Nanobody mutations against 6-carboxy-5,6,7,8-tetrahydropterin synthase

The target is 6-carboxy-5,6,7,8-tetrahydropterin synthase from Lactobacillaceae.

Target sequence: MSNKVLTYRLRTFINATHAVRWQGVQGVAHPHTWELILDIQPMTYPQPMKFEDIETVINDSIAVFSGEFLNTVAPFDDINPTLENFAEVLFDILTTALLKISCQLLDLSVGESPTRFINIALAQD

Starting nanobody, numbered sequentially along the chain: QLQLVESGGGLVQAGGSMRLSCAASRNSIVNAMGWHRQAPGKQRELVAKIALRATAYADSVKGRFTISRDNTKNTVYLQMNSLKVEDTAVYYCAAFKVKVPDAYWGQGTQVTVSS

This is the structural model for those sequences.
Amino acid sequence: MSNKVLTYRLRTFINATHAVRWQGVQGVAHPHTWELILDIQPMTYPQPMKFEDIETVINDSIAVFSGEFLNTVAPFDDINPTLENFAEVLFDILTTALLKISCQLLDLSVGESPTRFINIALAQD
Amino acid sequence: QLQLVESGGGLVQAGGSMRLSCAASRNSIVNAMGWHRQAPGKQRELVAKIALRATAYADSVKGRFTISRDNTKNTVYLQMNSLKVEDTAVYYCAAFKVKVPDAYWGQGTQVTVSS
């Protein structure tokens, strides 16, 4: 038991439009179904958790982006809403939300399409 | 092995301030760190935790305690202001590594708040 690690893997989606800026000029707006894949480790192991409780925390934390034009939603009213920047912002938002339920976000993949993903993972020794 | 070295405890008057430090082995990557406390005859309870820039606090210490981290020293700090007698406890540092099931714990440091 103590030599095993339990992690949760959850998938969710954000429907949102973005327009990448080039030298401060807003480009063409593109709608995406952004796919998020999260690997999550409870800090109080072994402690069974309900998927619904984790899903509620995740979905509530990212709801601000759903159905929006990202360029008008902080921080993307200032920061360029690239895939890389969106993934970084999502990682920080999700980390804050999951810490409240004693969970660590270990890994986040964000996809703008089925073939284009970026991955952010916590460093290991 | 990951080692945690706690410092900064002692005796303090109510209303005073104190800072605790906990240094983790510099060659180890530690993703989350925190402080728990245990008063005599009570269960150990969470005080504060930090992961990346995210922090969380027990309700009883919000607005009075601040957790911070210096990644260059692999060290976490707990700044305790407006101390109350009920803050008297042994304070334990905790550290969490990616995909390690058990937390690492410090030896504990006594904080005593006198009225």

All structures and binding effects here come from computation, not from measurement.

Would K99Q in the binder's CDR3 be considered an affinity-maturing change? No, it sharply erodes predicted affinity. K99 lies against target L106 and makes a backbone hydrogen bond to target Q41, whereas the glutamine variant cannot be placed reliably on the target. Glutamine has the same backbone, so the missing positive charge or shorter reach probably matters. The starting design remains the running best.

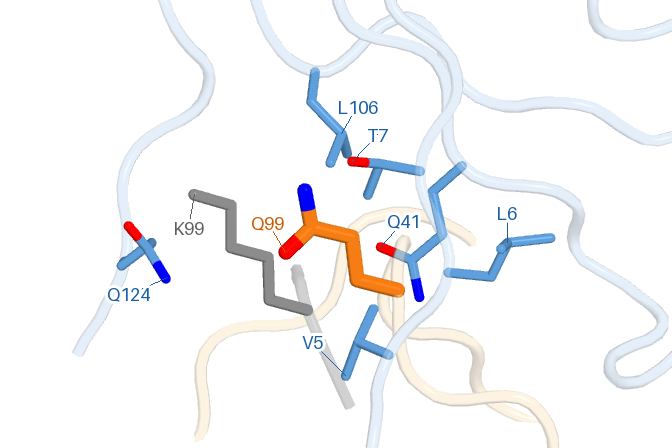
K99Q laid onto the earlier pose near target Q41, L106 and Q124, with the old side chain gray, the new one orange and target residues blue. Dashes in these pictures mark polar contacts in a single prediction; a bond that most other predictions lack is treated as absent in the text.

How does K99R affect the binder's recognition of the target? Predicted recognition improves greatly. Arginine keeps the contacts with target Q41 and L106 and adds a salt bridge to target D39, while binder N31 gains a hydrogen bond to target Q104. The longer side chain, with its broad charged tip, seems to reach an acid that lysine misses. K99R is carried forward.

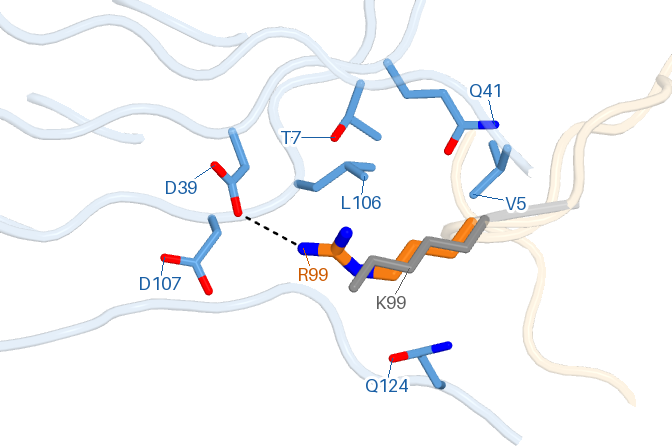
K99R with target D39, Q41, L106 and D107.

Is N31L, in CDR1, a neutral change as far as binding goes? No, it is predicted to be highly detrimental. N31 hydrogen-bonds to target Q104 and rests against target L122, and with leucine no convincing complex emerges. Leucine is similar in size but its side chain cannot hydrogen-bond, which suggests that this spot needs the polar amide. N31 stays.

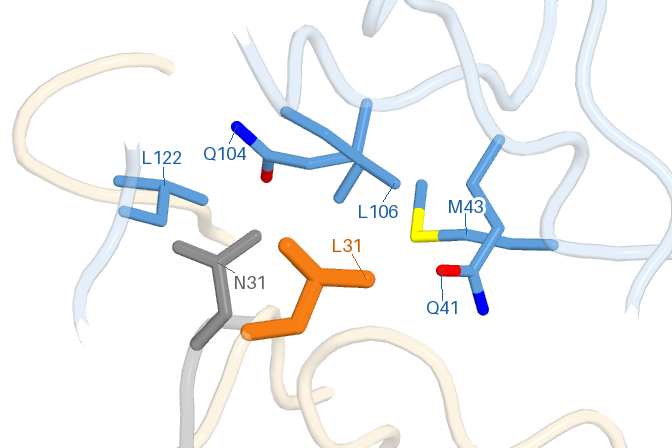
N31L with target Q104, L106 and L122.

Is binding impaired by N27R, in CDR1? No, predicted binding is preserved. Asparagine and arginine alike only graze target D125, so the added charge finds no salt bridge. Binder P101 picks up a contact with target K4, to no evident benefit, and the running best is unchanged.

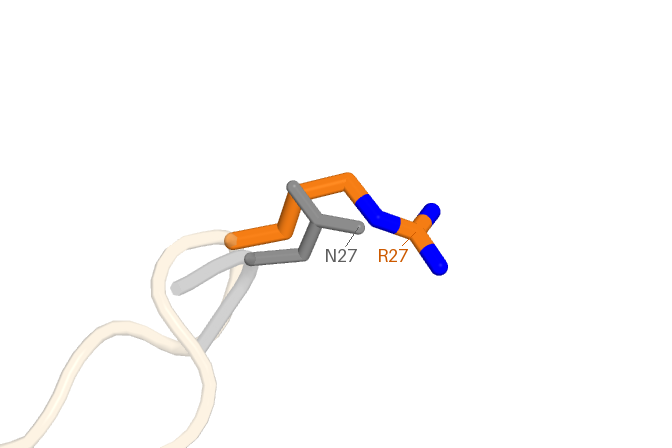
N27R, with no target residue near enough to be drawn.

How would you characterise the binding outcome of R53T/K97G/R99K? Predicted binding is severely impaired. In the running best, binder R53, K97 and R99 form salt bridges with target D92, D125 and D39, respectively. The variant has no dependable bound arrangement. R99K undoes the earlier gain, but this round cannot show how much the other two mutations add to the damage. None is kept.

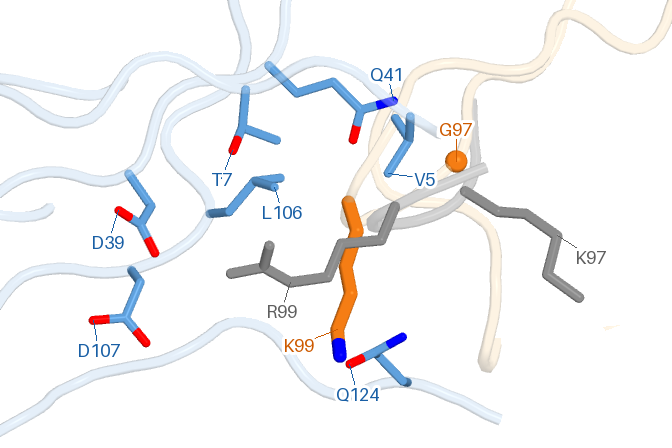
R99K and K97G laid onto the earlier pose, near target D39, Q41, L106 and Q124.

What's the likely effect of I50L, in CDR2? A loss in binding is predicted. I50 only brushes target L99, and leucine makes no lasting contact. Binder F96 gains contacts with target Q41 and Q104, but binder N31 loses its hydrogen bond to that same Q104. The different branching may act indirectly, by shifting neighbouring side chains. I50 stays.

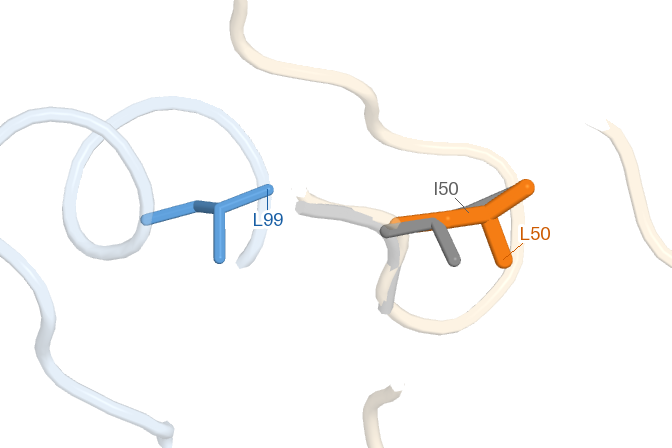
I50L beside target L99.

Would F96Y, in CDR3, count as an affinity-maturing change? No, computed affinity falls steeply. Tyrosine keeps phenylalanine's contact with target M43 and also reaches target T44. New contacts appear nearby, including a salt bridge from binder R99 to target D107, but binder I29 loses its hold on target A123 and D125. Accommodating the hydroxyl may pull CDR1 away from the target's C-terminal tail, so new contacts need not mean a better design. F96Y is dropped.

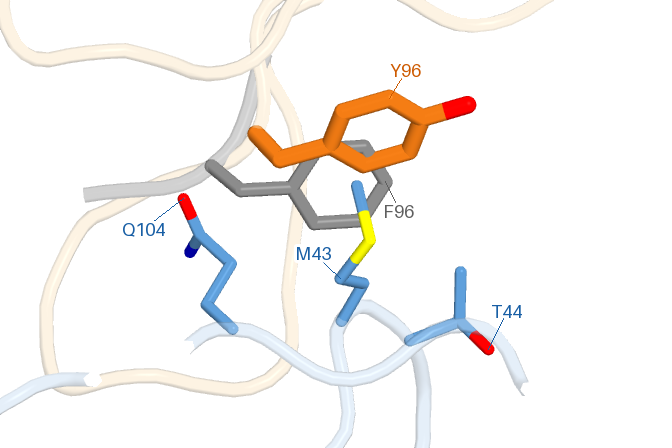
F96Y with target M43, T44 and Q104.

What does N31D/V98L/V100A do to recognition of the target? Predicted recognition suffers badly. Beforehand, binder N31 hydrogen-bonds to target Q104, binder V98 sits against target L106, L122 and Q124, and the backbone of binder V100 bonds to target Q41. Afterwards, the complex cannot be modelled with confidence. A new charge at 31, extra bulk at 98 or a smaller side chain at 100 could each be responsible, and all are discarded.

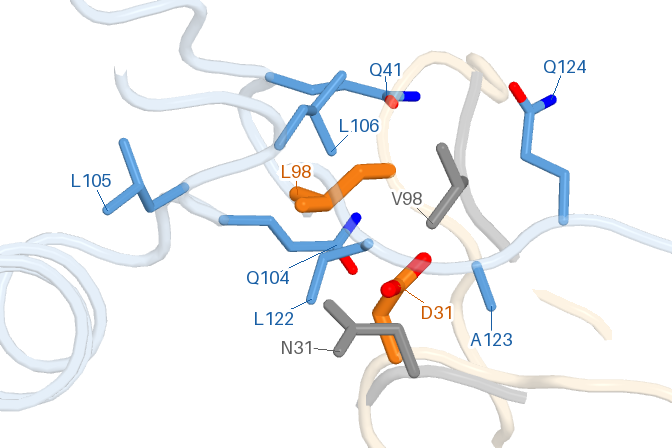
V98L and N31D laid onto the earlier pose, near target Q104, L106, L122 and Q124.

Is F96S neutral for binding? No, it is strongly detrimental in the prediction. Serine gives up the ring's contact with target M43. Binder K49 also loses its hydrogen bond to the backbone of target L99, and binder V98 leaves target L106. Although binder A32 now touches target M43, a small polar residue at 96 apparently cannot replace a broad nonpolar surface. The running best stands.

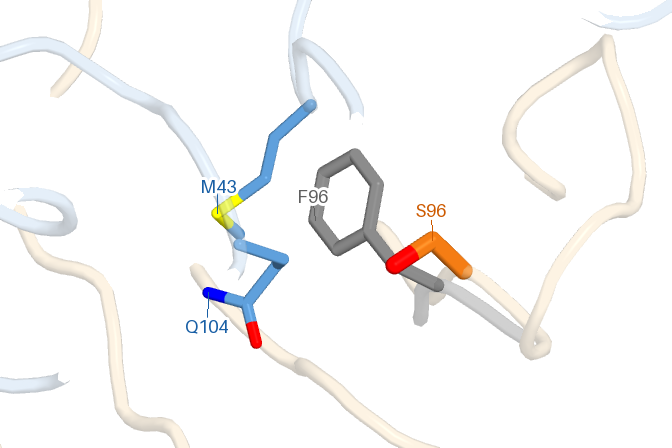
F96S with target M43 and Q104.

Is binding impaired by A56D, in CDR2? Not at all; predicted binding is enhanced. Alanine touches only target L99, while aspartate also meets target K100. A negative charge beside that lysine is plausibly favourable, although no salt bridge is seen. A56D joins K99R in the running best.

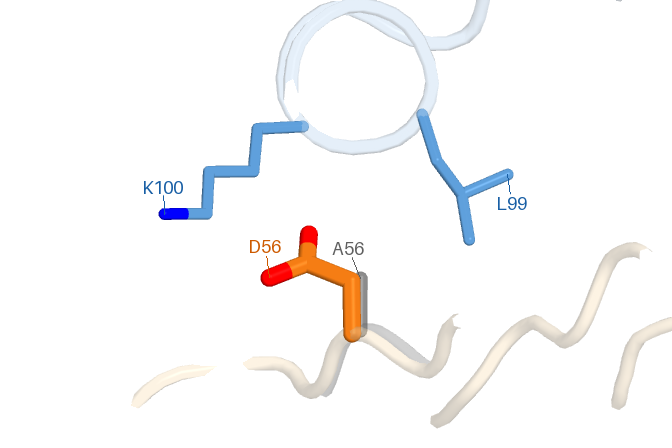
A56D with target L99 and K100.

How would you describe the binding outcome of D102V, in CDR3? Modelled binding is impaired. D102 makes only glancing contact with target M1, and valine has no stable partner on the target. The contacts do not explain this loss. D102 stays.

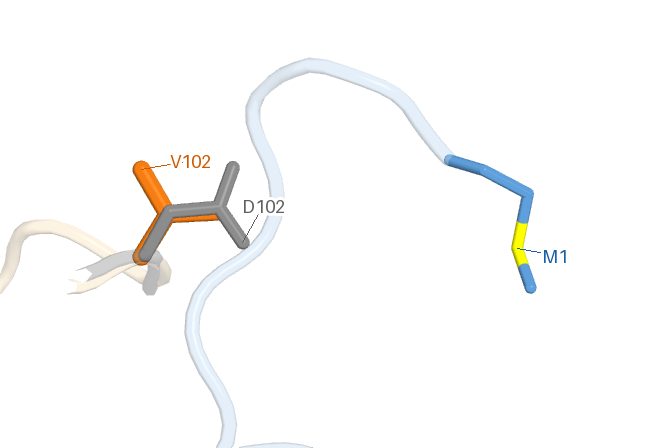
D102V near target M1.

What's the likely effect of K49I/F96Y/R99H? A large loss in binding is expected. The binder shifts on the target. Its residue 49 loses hydrogen bonds to target S102 and the L99 backbone, and its residue 99 trades target D39, Q41 and L106 for Q124 alone. Binder Y96 touches target M43 and L99, and binder R53 pairs with target E88, but binder I29 loses contacts along the target's tail. F96Y was harmful alone, though the blame here cannot be divided. The set is dropped.

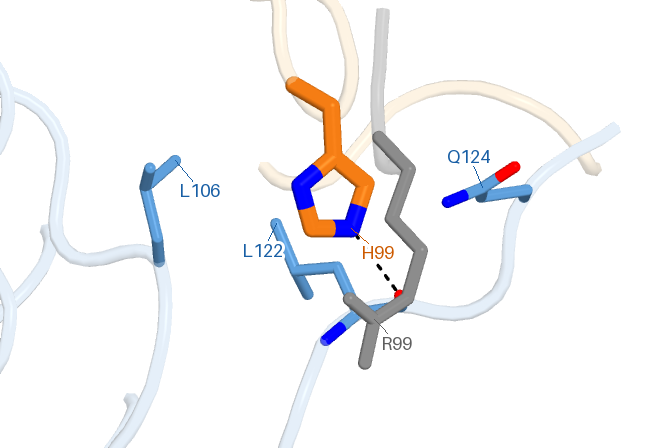
R99H with target L106, L122 and Q124, the old binder laid onto the new pose.

Would N27F/S28L/L52Y be considered affinity-maturing? No, it greatly erodes predicted affinity. Binder positions 27 and 28 lose their faint touch on target D125, and binder I29 lets go of target Q124 and D125. In CDR2, L52 lay against the hydrophobic target F91, whereas tyrosine meets the charged target D92. Either the loosened tail or the poorer match at 52 could account for the result. None is carried forward.

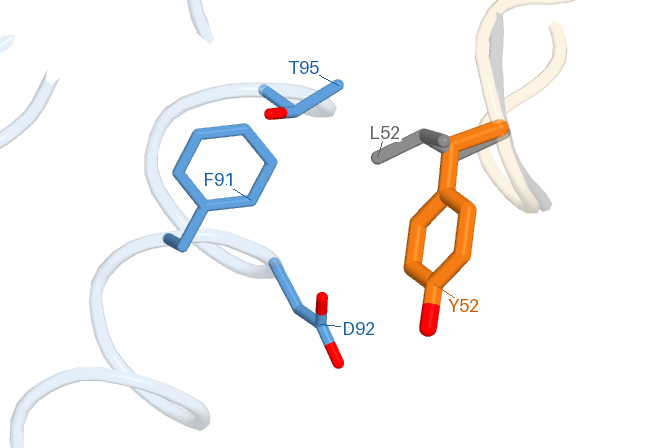
L52Y with target F91, D92 and T95.

How does F96W affect recognition of the target? Predicted recognition looks essentially the same. Tryptophan lies against target M43 as phenylalanine does, and adds a hydrogen bond to that residue's backbone. There is evidently room for a larger ring, so tyrosine's trouble was probably not size alone. The running best keeps F96 in this round.

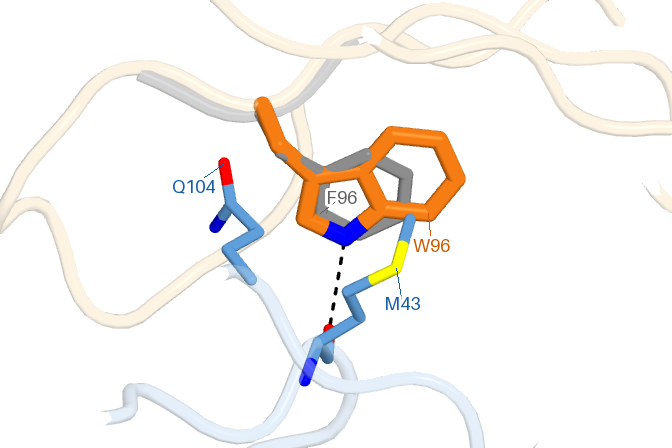
F96W with target M43 and Q104.

Is V98P a neutral change for binding? Yes, it is computed to be neutral. Proline keeps valine's contact with target L122 but not those with L106 and Q124, and binder D56 slips off target L99. A stiffer CDR3 may offset the lost contacts. The running best is unchanged.

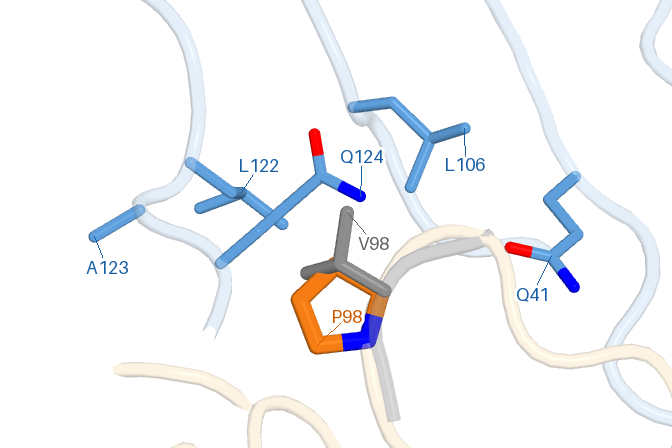
V98P with target L106, L122 and Q124.

Is binding impaired by S28Q/I29T/R53H? No, it is predicted to be preserved. Threonine loses isoleucine's nonpolar contact along target A123, Q124 and D125, but keeps the backbone hydrogen bond to D125 and adds a side-chain one, which may compensate. Binder residue 28 still only skims target D125, and binder residue 53 has no persistent contact on either side of this comparison. These mutations are not kept.

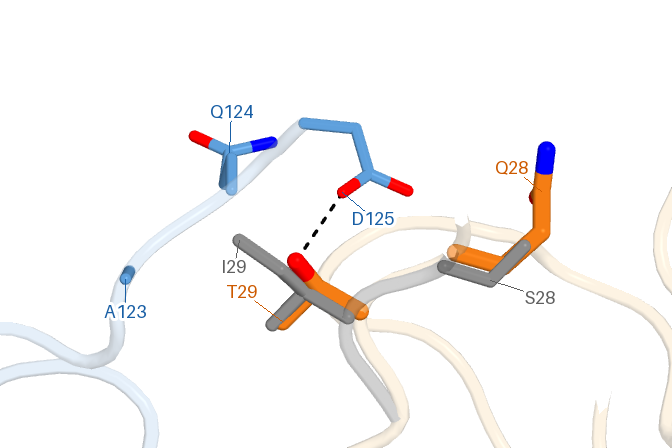
I29T and S28Q with target A123, Q124 and D125.

How would you characterise the binding outcome of A32V/F96W/V98P? Predicted binding improves. Binder V32 keeps alanine's contacts with target M43 and Q104 and extends to target L99. Binder W96 again bonds to the backbone of target M43, and binder P98 rests on target L122. Binder K49 and A54 lose their contacts with target S102 and T95, respectively. F96W and V98P were each neutral alone, so the gain may come from valine filling hydrophobic space or from the mutations working together; A32V is never tested alone. All three are kept.

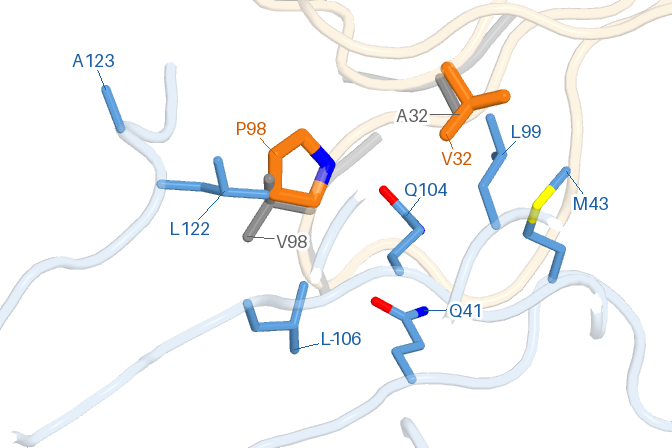
V98P and A32V with target M43, L99, Q104 and L122.

The overall best design carries A32V/A56D/F96W/V98P/K99R. It is predicted to bind far better than the start, and its interface is modelled with confidence.

Final sequence: QLQLVESGGGLVQAGGSMRLSCAASRNSIVNVMGWHRQAPGKQRELVAKIALRATDYADSVKGRFTISRDNTKNTVYLQMNSLKVEDTAVYYCAAWKPRVPDAYWGQGTQVTVSS

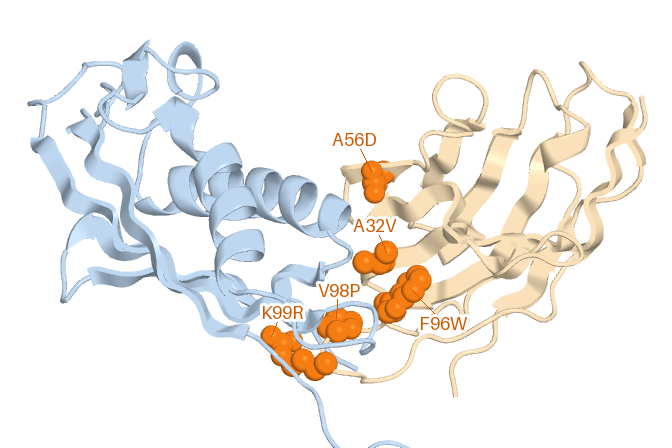
The whole final complex, with the target pale blue, the binder pale orange and side chains that differ from the start as orange spheres.

For this target, the predictions favour a CDR3 that hydrogen-bonds to target Q41 through the backbone of binder residues 99 and 100, with arginine at 99. That arginine can reach target D39, although the salt bridge is absent from the final model. Over target M43 and L99 they favour nonpolar cover: phenylalanine or tryptophan at binder 96, and valine at 32 in the company of W96 and P98. In CDR2, the best design keeps I50, with K49 bonded to the backbone of target L99 and L52 against target F91.

Around this core, the predictions favour matched polar partners: binder N31 with target Q104, binder D56 beside target K100, and binder K97 paired with target D125. They also favour keeping the backbone bond from binder 29 to target D125, which is lost in several of the poorest variants. Binder positions 27 and 53 appear more tolerant. The single changes to avoid are glutamine at 99, leucine at 31, serine or tyrosine at 96 and, less severely, leucine at 50 and valine at 102.